The target is an esterase from Advenella.

Target sequence: MTDQTLPEHYRPLNRFSSFSDLTGPFYEKVVDGRHIGIGIRVEESHLNKVGVAHGGLIMTVADNAFGDAILNANEEPVSFVTMSLTCEFMSAVHAGDWLEATVDIQRKGKRVVFANCDLRVGDKKVAFATALFSMINTTKA

Starting minibinder sequence: SMELVVQIIRTANLIALIMIAIADIQENGGGEDDRKEERELKVWLREQIAKLAELLAEYEEELGQ

The two are predicted to dock like this:
């Protein structure tokens, strides 16, 4: 059923975490084998008290998109944690909207990764995020 | 313009993140790879500071119109 209601090229995101399960379901966009971004249908459970998508939900979408992009930019399994994530909210997002996130990795170092993310509903940029991640493939003190 | 403001904010945010990364490496890093990354980040930081200065000058000119 979900595949029949999804925009073209989206498929369920095959990555499990307890938090993503609580806030999802999330979808990934793949075109010609390239991972383009993340999408989600905004639902009533995602809204704040004023009836628009919760800022925390929007930031979770961005964080999942960053994670997907970083995982797909590496040939081997990698682990990483968010060091900083800043999001600017430009327009309200409503129940029923298809929210899409697209990541641009600006620099991928051995220790840290810099990326930014555009969040859109249709052609409208509704938010953007900038983030720093720390790579933790090995124990580091 | 909104486009210019977005560029400014994005660049300013990146500068802050580069500063955080450099500080983290200086406090917690130590190998040859970390020193190389620190040097590269310092160069990138200077480039982004210069970019921000250009964007801010452009913004100031817009406000004067």
């Amino acid at each position: 059923m979900t595949d029949q209601t999804l925009p073209e090229h989206y498929r369920p995101l095959n990555r499990f975490s307890s938090f993503s399960d609580l806030t999802g379901p999330f979808y990934e966009k793949v075109v010609d084998g390239r991972h383009i971004g993340i999408g989600i249908r905004v639902e009533e459970s995602h809204l704040n008290k004023v009836g628009v998508a919760h800022g925390g939900l929007i930031m979770t979408v961005a964080d999942n998109a960053f994670g997907d992009a970083i995982l797909n930019a590496n040939e081997e399994p990698v682990s990483f944690v968010t060091m900083s994530l800043t999001c600017e909210f430009m327009s309200a997002v409503h129940a029923g909207d298809w929210l899409e996130a697209t990541v641009d990795i600006q620099r991928k170092g051995k220790r840290v990764v810099f990326a930014n993310c555009d969040l859109r509903v249709g052609d409208k940029k509704v938010a953007f995020a900038t983030a720093l991640f720390s790579m933790i493939n090995t124990t580091k003190a | 313009s909104m486009e210019l403001v977005v560029q400014i904010i994005r660049t300013a945010n990146l500068i802050a993140l580069i500063m955080i990364a450099i500080a983290d490496i200086q406090e917690n890093g130590g190998g040859e790879d970390d020193r190389k990354e620190e040097r590269e980040l310092k160069v990138w930081l200077r480039e982004q500071i210069a970019k921000l200065a250009e964007l801010l000058a452009e913004y100031e000119e817009e406000l004067g119109q």

All structures and binding outcomes here are computational predictions, and none has been measured.

## Design 1: R10K

How would you describe the impact of R10K on binding?

Prediction: Positive, most likely. On the binder's first helix, R10 lies against target N116 and forms a salt bridge with D118, close to the like-charged K125. Lysine preserves this arrangement and also touches target F128, while binder A21 loses contact with target V112. The slimmer side chain may fit this spot better. R10K is carried forward.

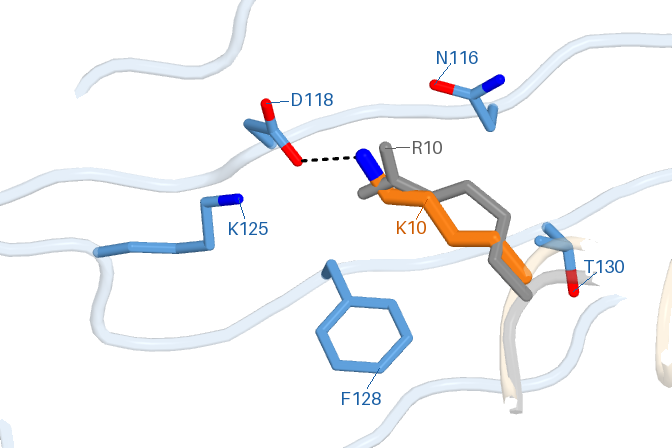
R10K, with the old side chain gray, the new one orange, and target residues, including N116, D118, K125 and F128, blue. Each close-up shows one of several predicted models, with close polar atoms joined by dashes; only those that persist from model to model count as bonds in the text.

## Design 2: L14I, A21V, E37D

Suppose L14I, A21V and E37D were introduced. What would happen to binding?

Prediction: Probably little change. In the first helix, I14 trades target F114 for Q106 and T130, while V21 extends from F114 to V112 and L132. In the second, the shorter D37 forms a salt bridge with target R107 but loses glutamate's backbone hydrogen bond to R111. Gains and losses may cancel, and none of these mutations is kept.

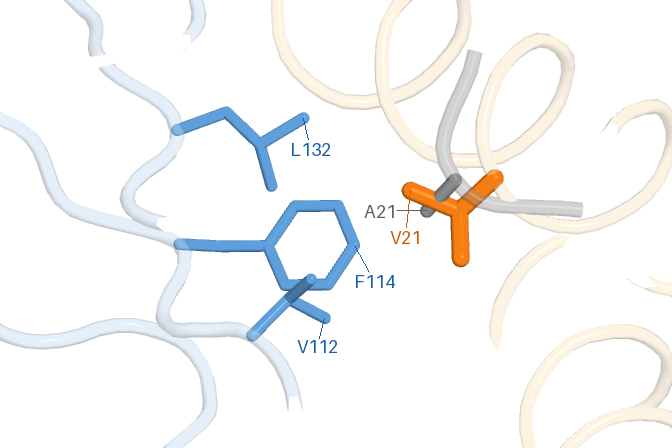
A21V beside target V112, F114 and L132.

## Design 3: I25Q, D33Q

Should the I25Q, D33Q variant be considered an upgrade or a downgrade from the best design so far?

Prediction: A downgrade. Binder I25 rests against target R111, and D33 forms a salt bridge with target K110, but the glutamines only graze these partners. Binder D34 and E37 also lose their hold on R111. This positively charged loop seems to favor acidic partners and a nonpolar neighbor, though the mutations' effects cannot be separated. Both are dropped.

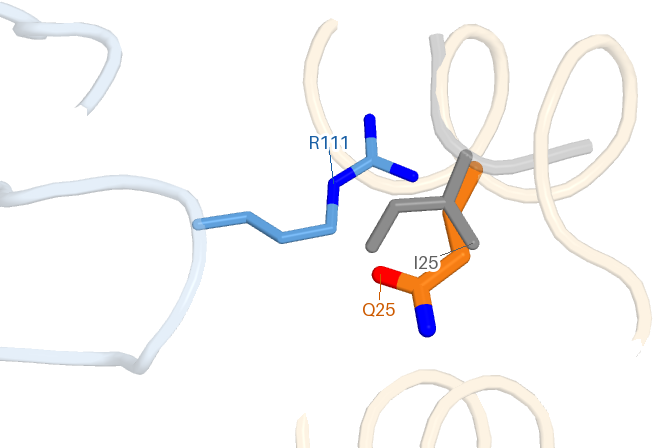
I25Q beside target R111.

## Design 4: L17Q

Where does the L17Q variant stand relative to the best design so far?

Prediction: Level with it. Binder L17 sits among target F114, T130, A131 and L132. Glutamine keeps these contacts and adds hydrogen bonds to target S84 and the T130 backbone. Those bonds may only repay the cost of taking a polar group out of water. Leucine stays.

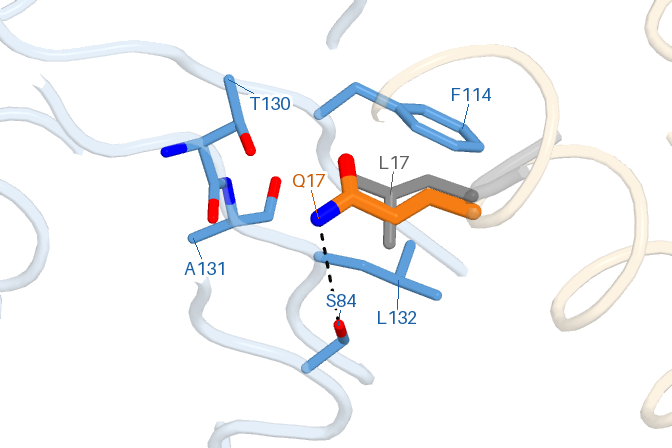
L17Q among target S84, F114, T130, A131 and L132.

## Design 5: W44T

What impact would W44T have on binding?

Prediction: Strongly negative, most likely. From the binder's second helix, W44 lies against target Q106, R107 and F114, whereas threonine makes no lasting contact. A broad aromatic ring suits arginine and phenylalanine neighbors, and a small side chain probably leaves them uncovered. Tryptophan stays.

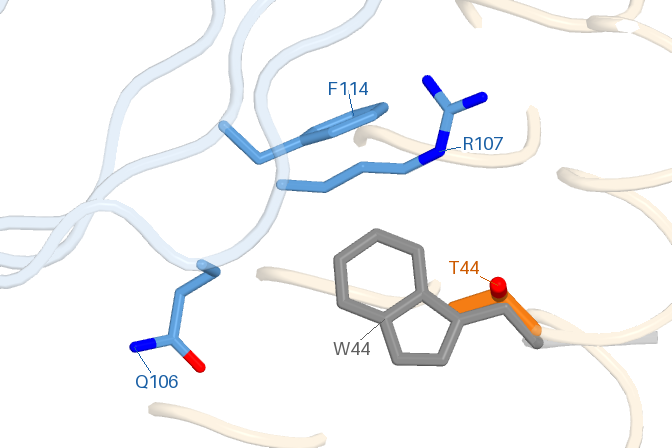
W44T beside target Q106, R107 and F114.

## Design 6: L17N, I20L

Suppose the binder gained L17N and I20L. How would its binding respond?

Prediction: It would likely improve. Binder N17 gives up target T130 and A131, keeps F114 and L132, and hydrogen-bonds to S84. At position 20, leucine adds target M83 to isoleucine's contact with L132. Binder A21 also regains target V112. A compact polar group beside wider nonpolar coverage may suit this patch, but neither mutation can take the credit alone. Both are carried forward.

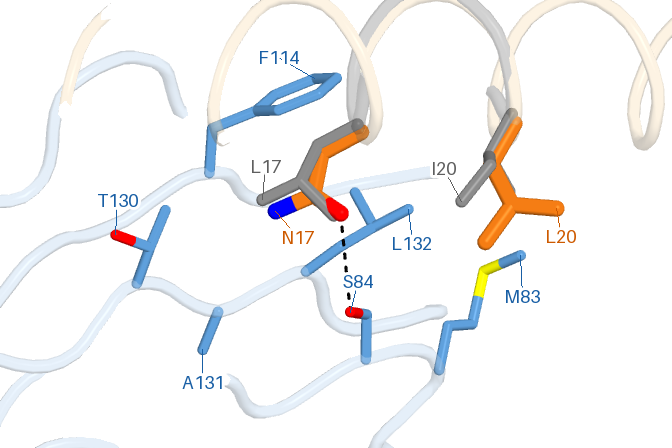
L17N and I20L with target residues including M83, S84, F114 and L132.

## Design 7: G29W, W44E

Would the G29W, W44E variant count as a step up or down from the best design so far?

Prediction: A step down. In the binder's loop, W29 settles against target R111, which glycine hardly reached, but binder D24 loses its salt bridge to that arginine. E44 gives up tryptophan's contacts with target Q106, R107 and F114, despite a charge that could complement R107. Given W44T, losing the ring is the likelier cause. Neither mutation is kept.

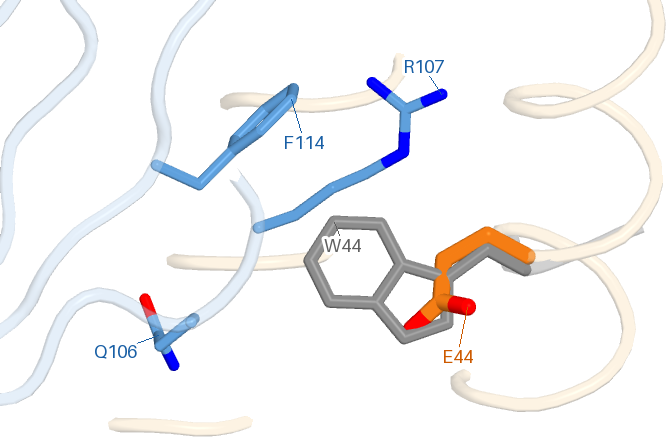
W44E beside target Q106, R107 and F114.

## Design 8: I9T, L20Y

Where would you place the I9T, L20Y variant against the best design so far?

Prediction: About level. Binder T9 touches target E88 and F128, as isoleucine did, and Y20 takes over leucine's contacts with target M83 and L132. Both sites appear to tolerate a hydroxyl-bearing replacement, at least in combination. The pair is not adopted.

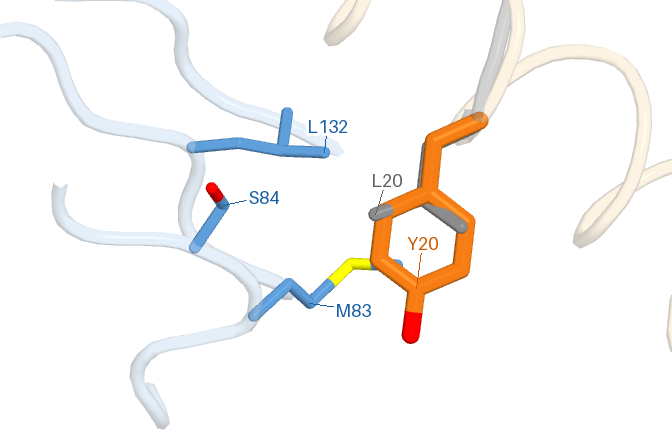
L20Y beside target M83, S84 and L132.

## Design 9: K10M, L14I, D24E

How would you describe the effect of K10M, L14I and D24E on binding?

Prediction: Negative, most likely. Binder M10 still touches target N116 and F128, but without a charge it loses the salt bridge to D118. I14 retains target Q106 and lets go of F114. E24 preserves aspartate's contact with target M83 and its salt bridge to R111. The lost charge pair and reduced coverage of F114 are plausible causes, though neither is isolated. All three mutations are dropped.

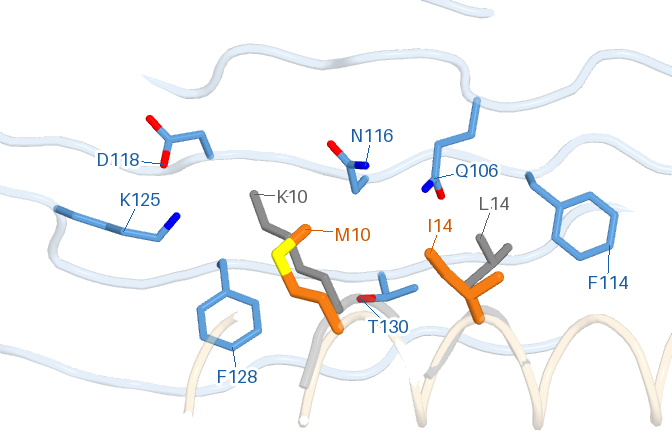
K10M and L14I with target residues including Q106, F114, N116, D118 and F128.

## Design 10: Q7R

Suppose Q7R were introduced. What would happen to binding?

Prediction: Probably little change at all. Position 7 is on the binder's first helix, but neither glutamine nor arginine holds a contact with the target there, so the added charge has no evident partner. The best design so far is unchanged.

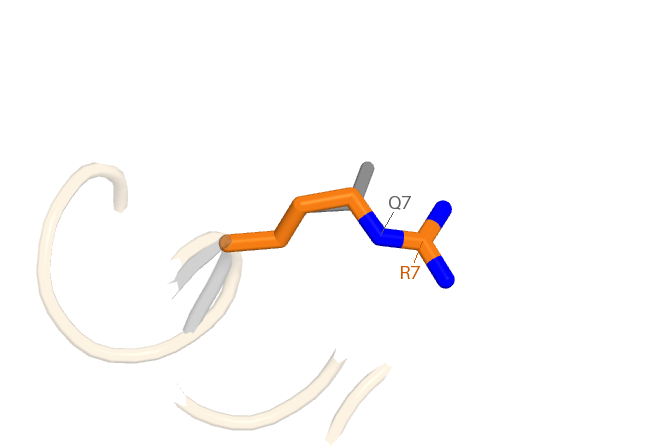
Q7R, with no target residue close enough to be drawn.

## Design 11: V6T, Q7R, E61V

Is the V6T, Q7R, E61V variant an upgrade or a downgrade from the best design so far?

Prediction: Neither, essentially a lateral move. Binder V6 touches target M90 and F128, while the more polar threonine keeps only F128. Positions 7 and 61 stay clear of the target before and after. The contact between V6 and M90 therefore seems dispensable, and the mutations are not kept.

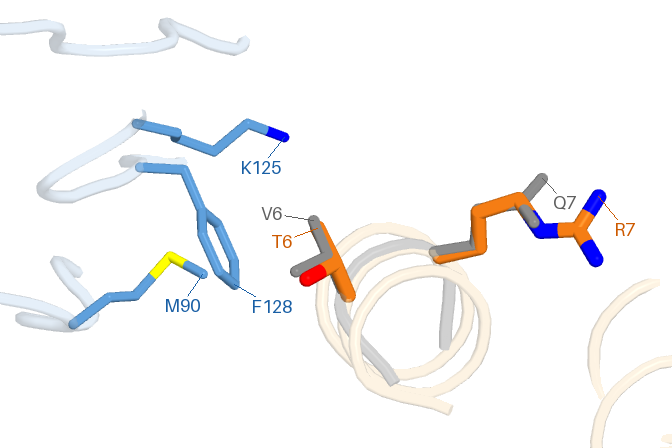
V6T and Q7R with target M90, K125 and F128.

## Design 12: N17Q, D33S, E40P

How does the N17Q, D33S, E40P variant compare with the best design so far?

Prediction: Far behind it. Binder Q17 keeps the hydrogen bond to target S84 and reaches T130 and A131. However, S33 loses the salt bridge to target K110, P40 loses the one to R107, and binder E37 also loses its bridge to R107. Proline may additionally distort the second helix. Since glutamine was tolerated at position 17 earlier, the lost charge pairs are the more likely cause. None of the mutations is kept.

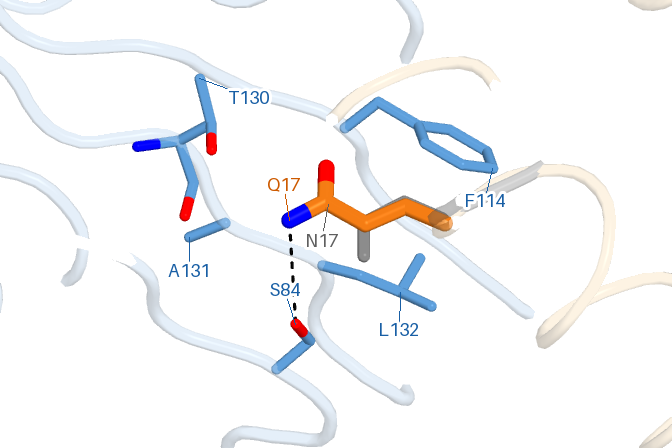
N17Q among target S84, F114, T130, A131 and L132.

## Design 13: I9F, L41F

What impact would I9F and L41F have on binding?

Prediction: Negative, most likely. Binder F9 keeps isoleucine's contacts with target E88 and F128. In the second helix, F41 still touches target F114 but exchanges R107 for V112. Binder A21 loses target V112 and L132, and E37 loses its salt bridge to R107. The bulkier ring at position 41 may crowd its neighbors, although F9 could contribute. Both mutations are dropped.

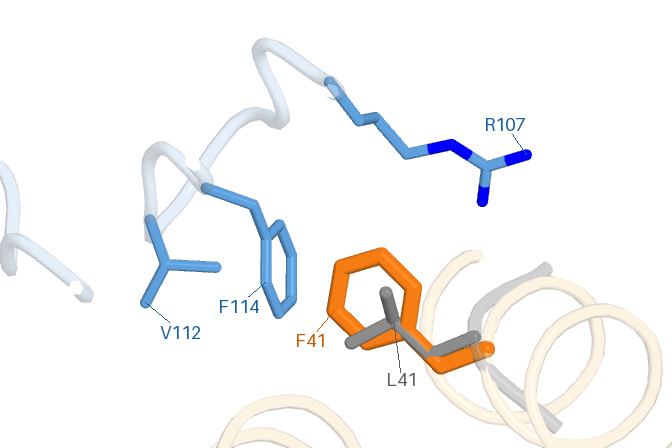
L41F beside target R107, V112 and F114.

## Design 14: Q7R, L20Y, R46P

Suppose Q7R, L20Y and R46P were introduced together. What would happen to binding?

Prediction: It would likely improve. Binder Y20 covers target M83 and L132, as leucine did, and positions 7 and 46 make no lasting target contact in either form. The contacts do not explain the gain. Q7R alone and L20Y with I9T changed little, and R46P has no separate test, so the credit belongs to the combination. All three are carried forward.

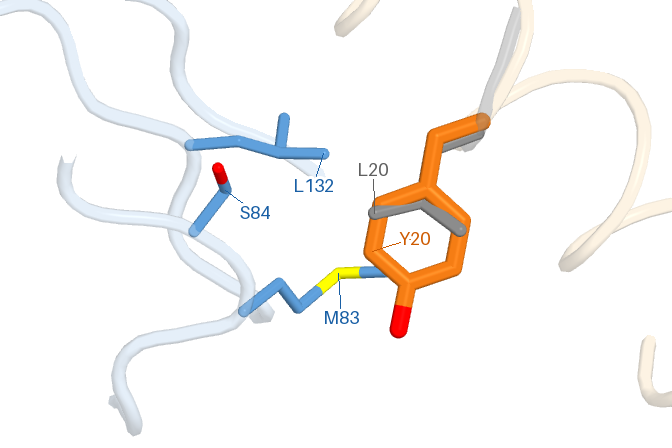
L20Y with target M83, S84 and L132.

## Design 15: N17D

Should the N17D variant be considered a step up or down from the best design so far?

Prediction: Neither, essentially a sideways move. Binder D17 has nearly asparagine's shape and retains the hydrogen bond to target S84 and the contacts with F114 and L132. Elsewhere, binder V6 loses target M90 and L14 loses Q106. Either side chain can accept a hydrogen bond from serine, which may be why the charge matters little. Asparagine stays.

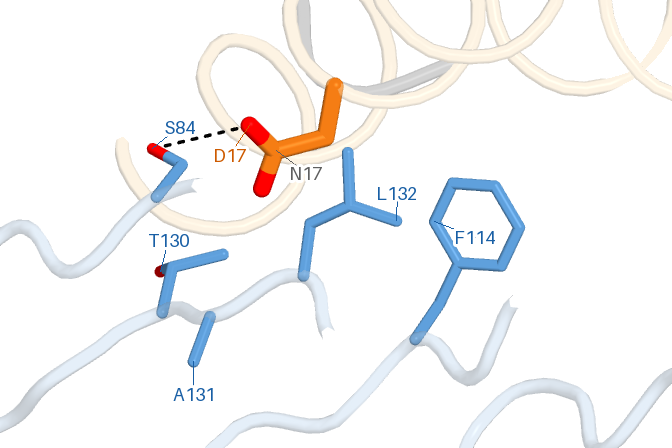
N17D among target S84, F114, T130, A131 and L132.

## Design 16: L14F, A21L

Where does the L14F, A21L variant stand relative to the best design so far?

Prediction: Far behind it. Binder F14 adds target A115, N116 and T130 to leucine's contacts with Q106 and F114. L21 keeps target V112 and F114 but loses L132. Binder Y20 also loses L132, D24 loses target M83, and V6 loses M90. Together, the larger side chains may prop the first helix away from the target's strands, outweighing the new contacts. Neither is kept.

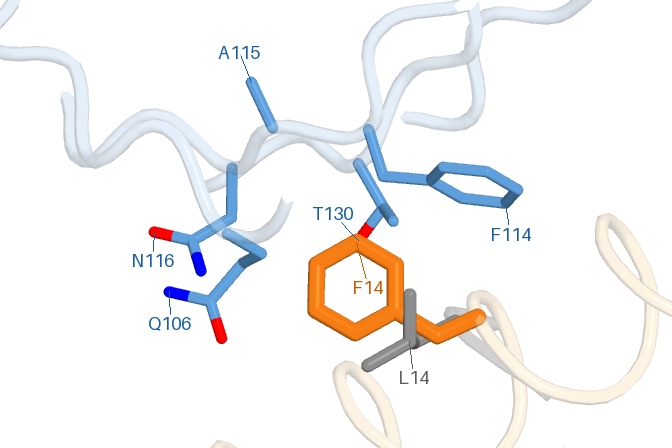
L14F beside target Q106, F114, A115, N116 and T130.

## Design 17: W44Y

How would you describe the impact of W44Y on binding?

Prediction: Negligible, most likely. Binder Y44 stays against target R107 but gives up Q106 and F114, while binder K10 gains a hydrogen bond to target N116. Set beside the threonine and glutamate variants, this suggests that an aromatic ring against R107 supplies much of the position's value. Tryptophan stays.

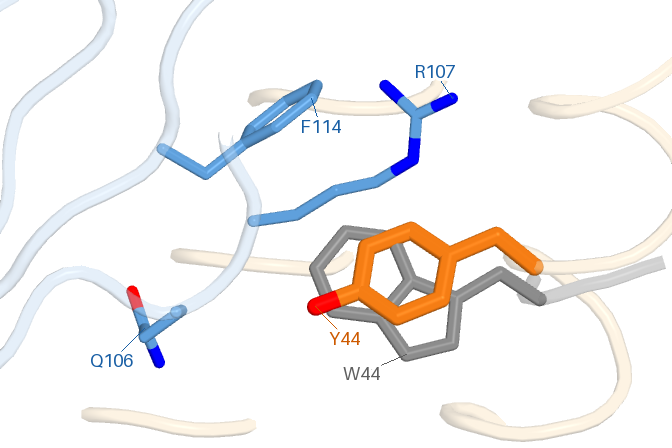
W44Y beside target Q106, R107 and F114.

## What the predictions favor

The best overall is design 14, which differs from the start by Q7R, R10K, L17N, I20Y and R46P. It is predicted to bind far better than the starting design, with a confidently modelled interface.

Final sequence: SMELVVRIIKTANLIANIMYAIADIQENGGGEDDRKEERELKVWLPEQIAKLAELLAEYEEELGQ

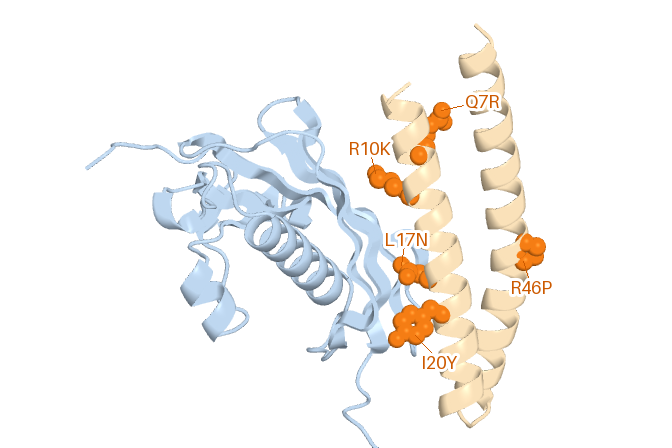
The whole final complex, with the target pale blue, the binder pale orange, and side chains that differ from the start as orange spheres.

Along the target's strands, the predictions favor a close-fitting first helix. Lysine is preferred at binder position 10, where it pairs with target D118 and touches F128. Binder L14, I18 and A21, joined by L41 from the second helix, cover target F114 with modest nonpolar side chains. Asparagine or aspartate at position 17 offers a hydrogen bond to target S84, and leucine or tyrosine at position 20 covers target M83 and L132.

Around the target's basic residues, the predictions favor acids: binder D24 and D34 for R111, D33 for K110, and E37 and E40 for R107. Binder I25 adds a nonpolar contact with R111. Position 44 needs an aromatic ring against R107, either tryptophan or tyrosine.

The changes to avoid are a small or acidic residue at position 44 and, judging from combined mutations, removing the charges at 10, 33 or 40 or adding large side chains at 14, 21 or 41. Additional contacts alone do not reliably improve predicted binding, especially when existing ones are lost.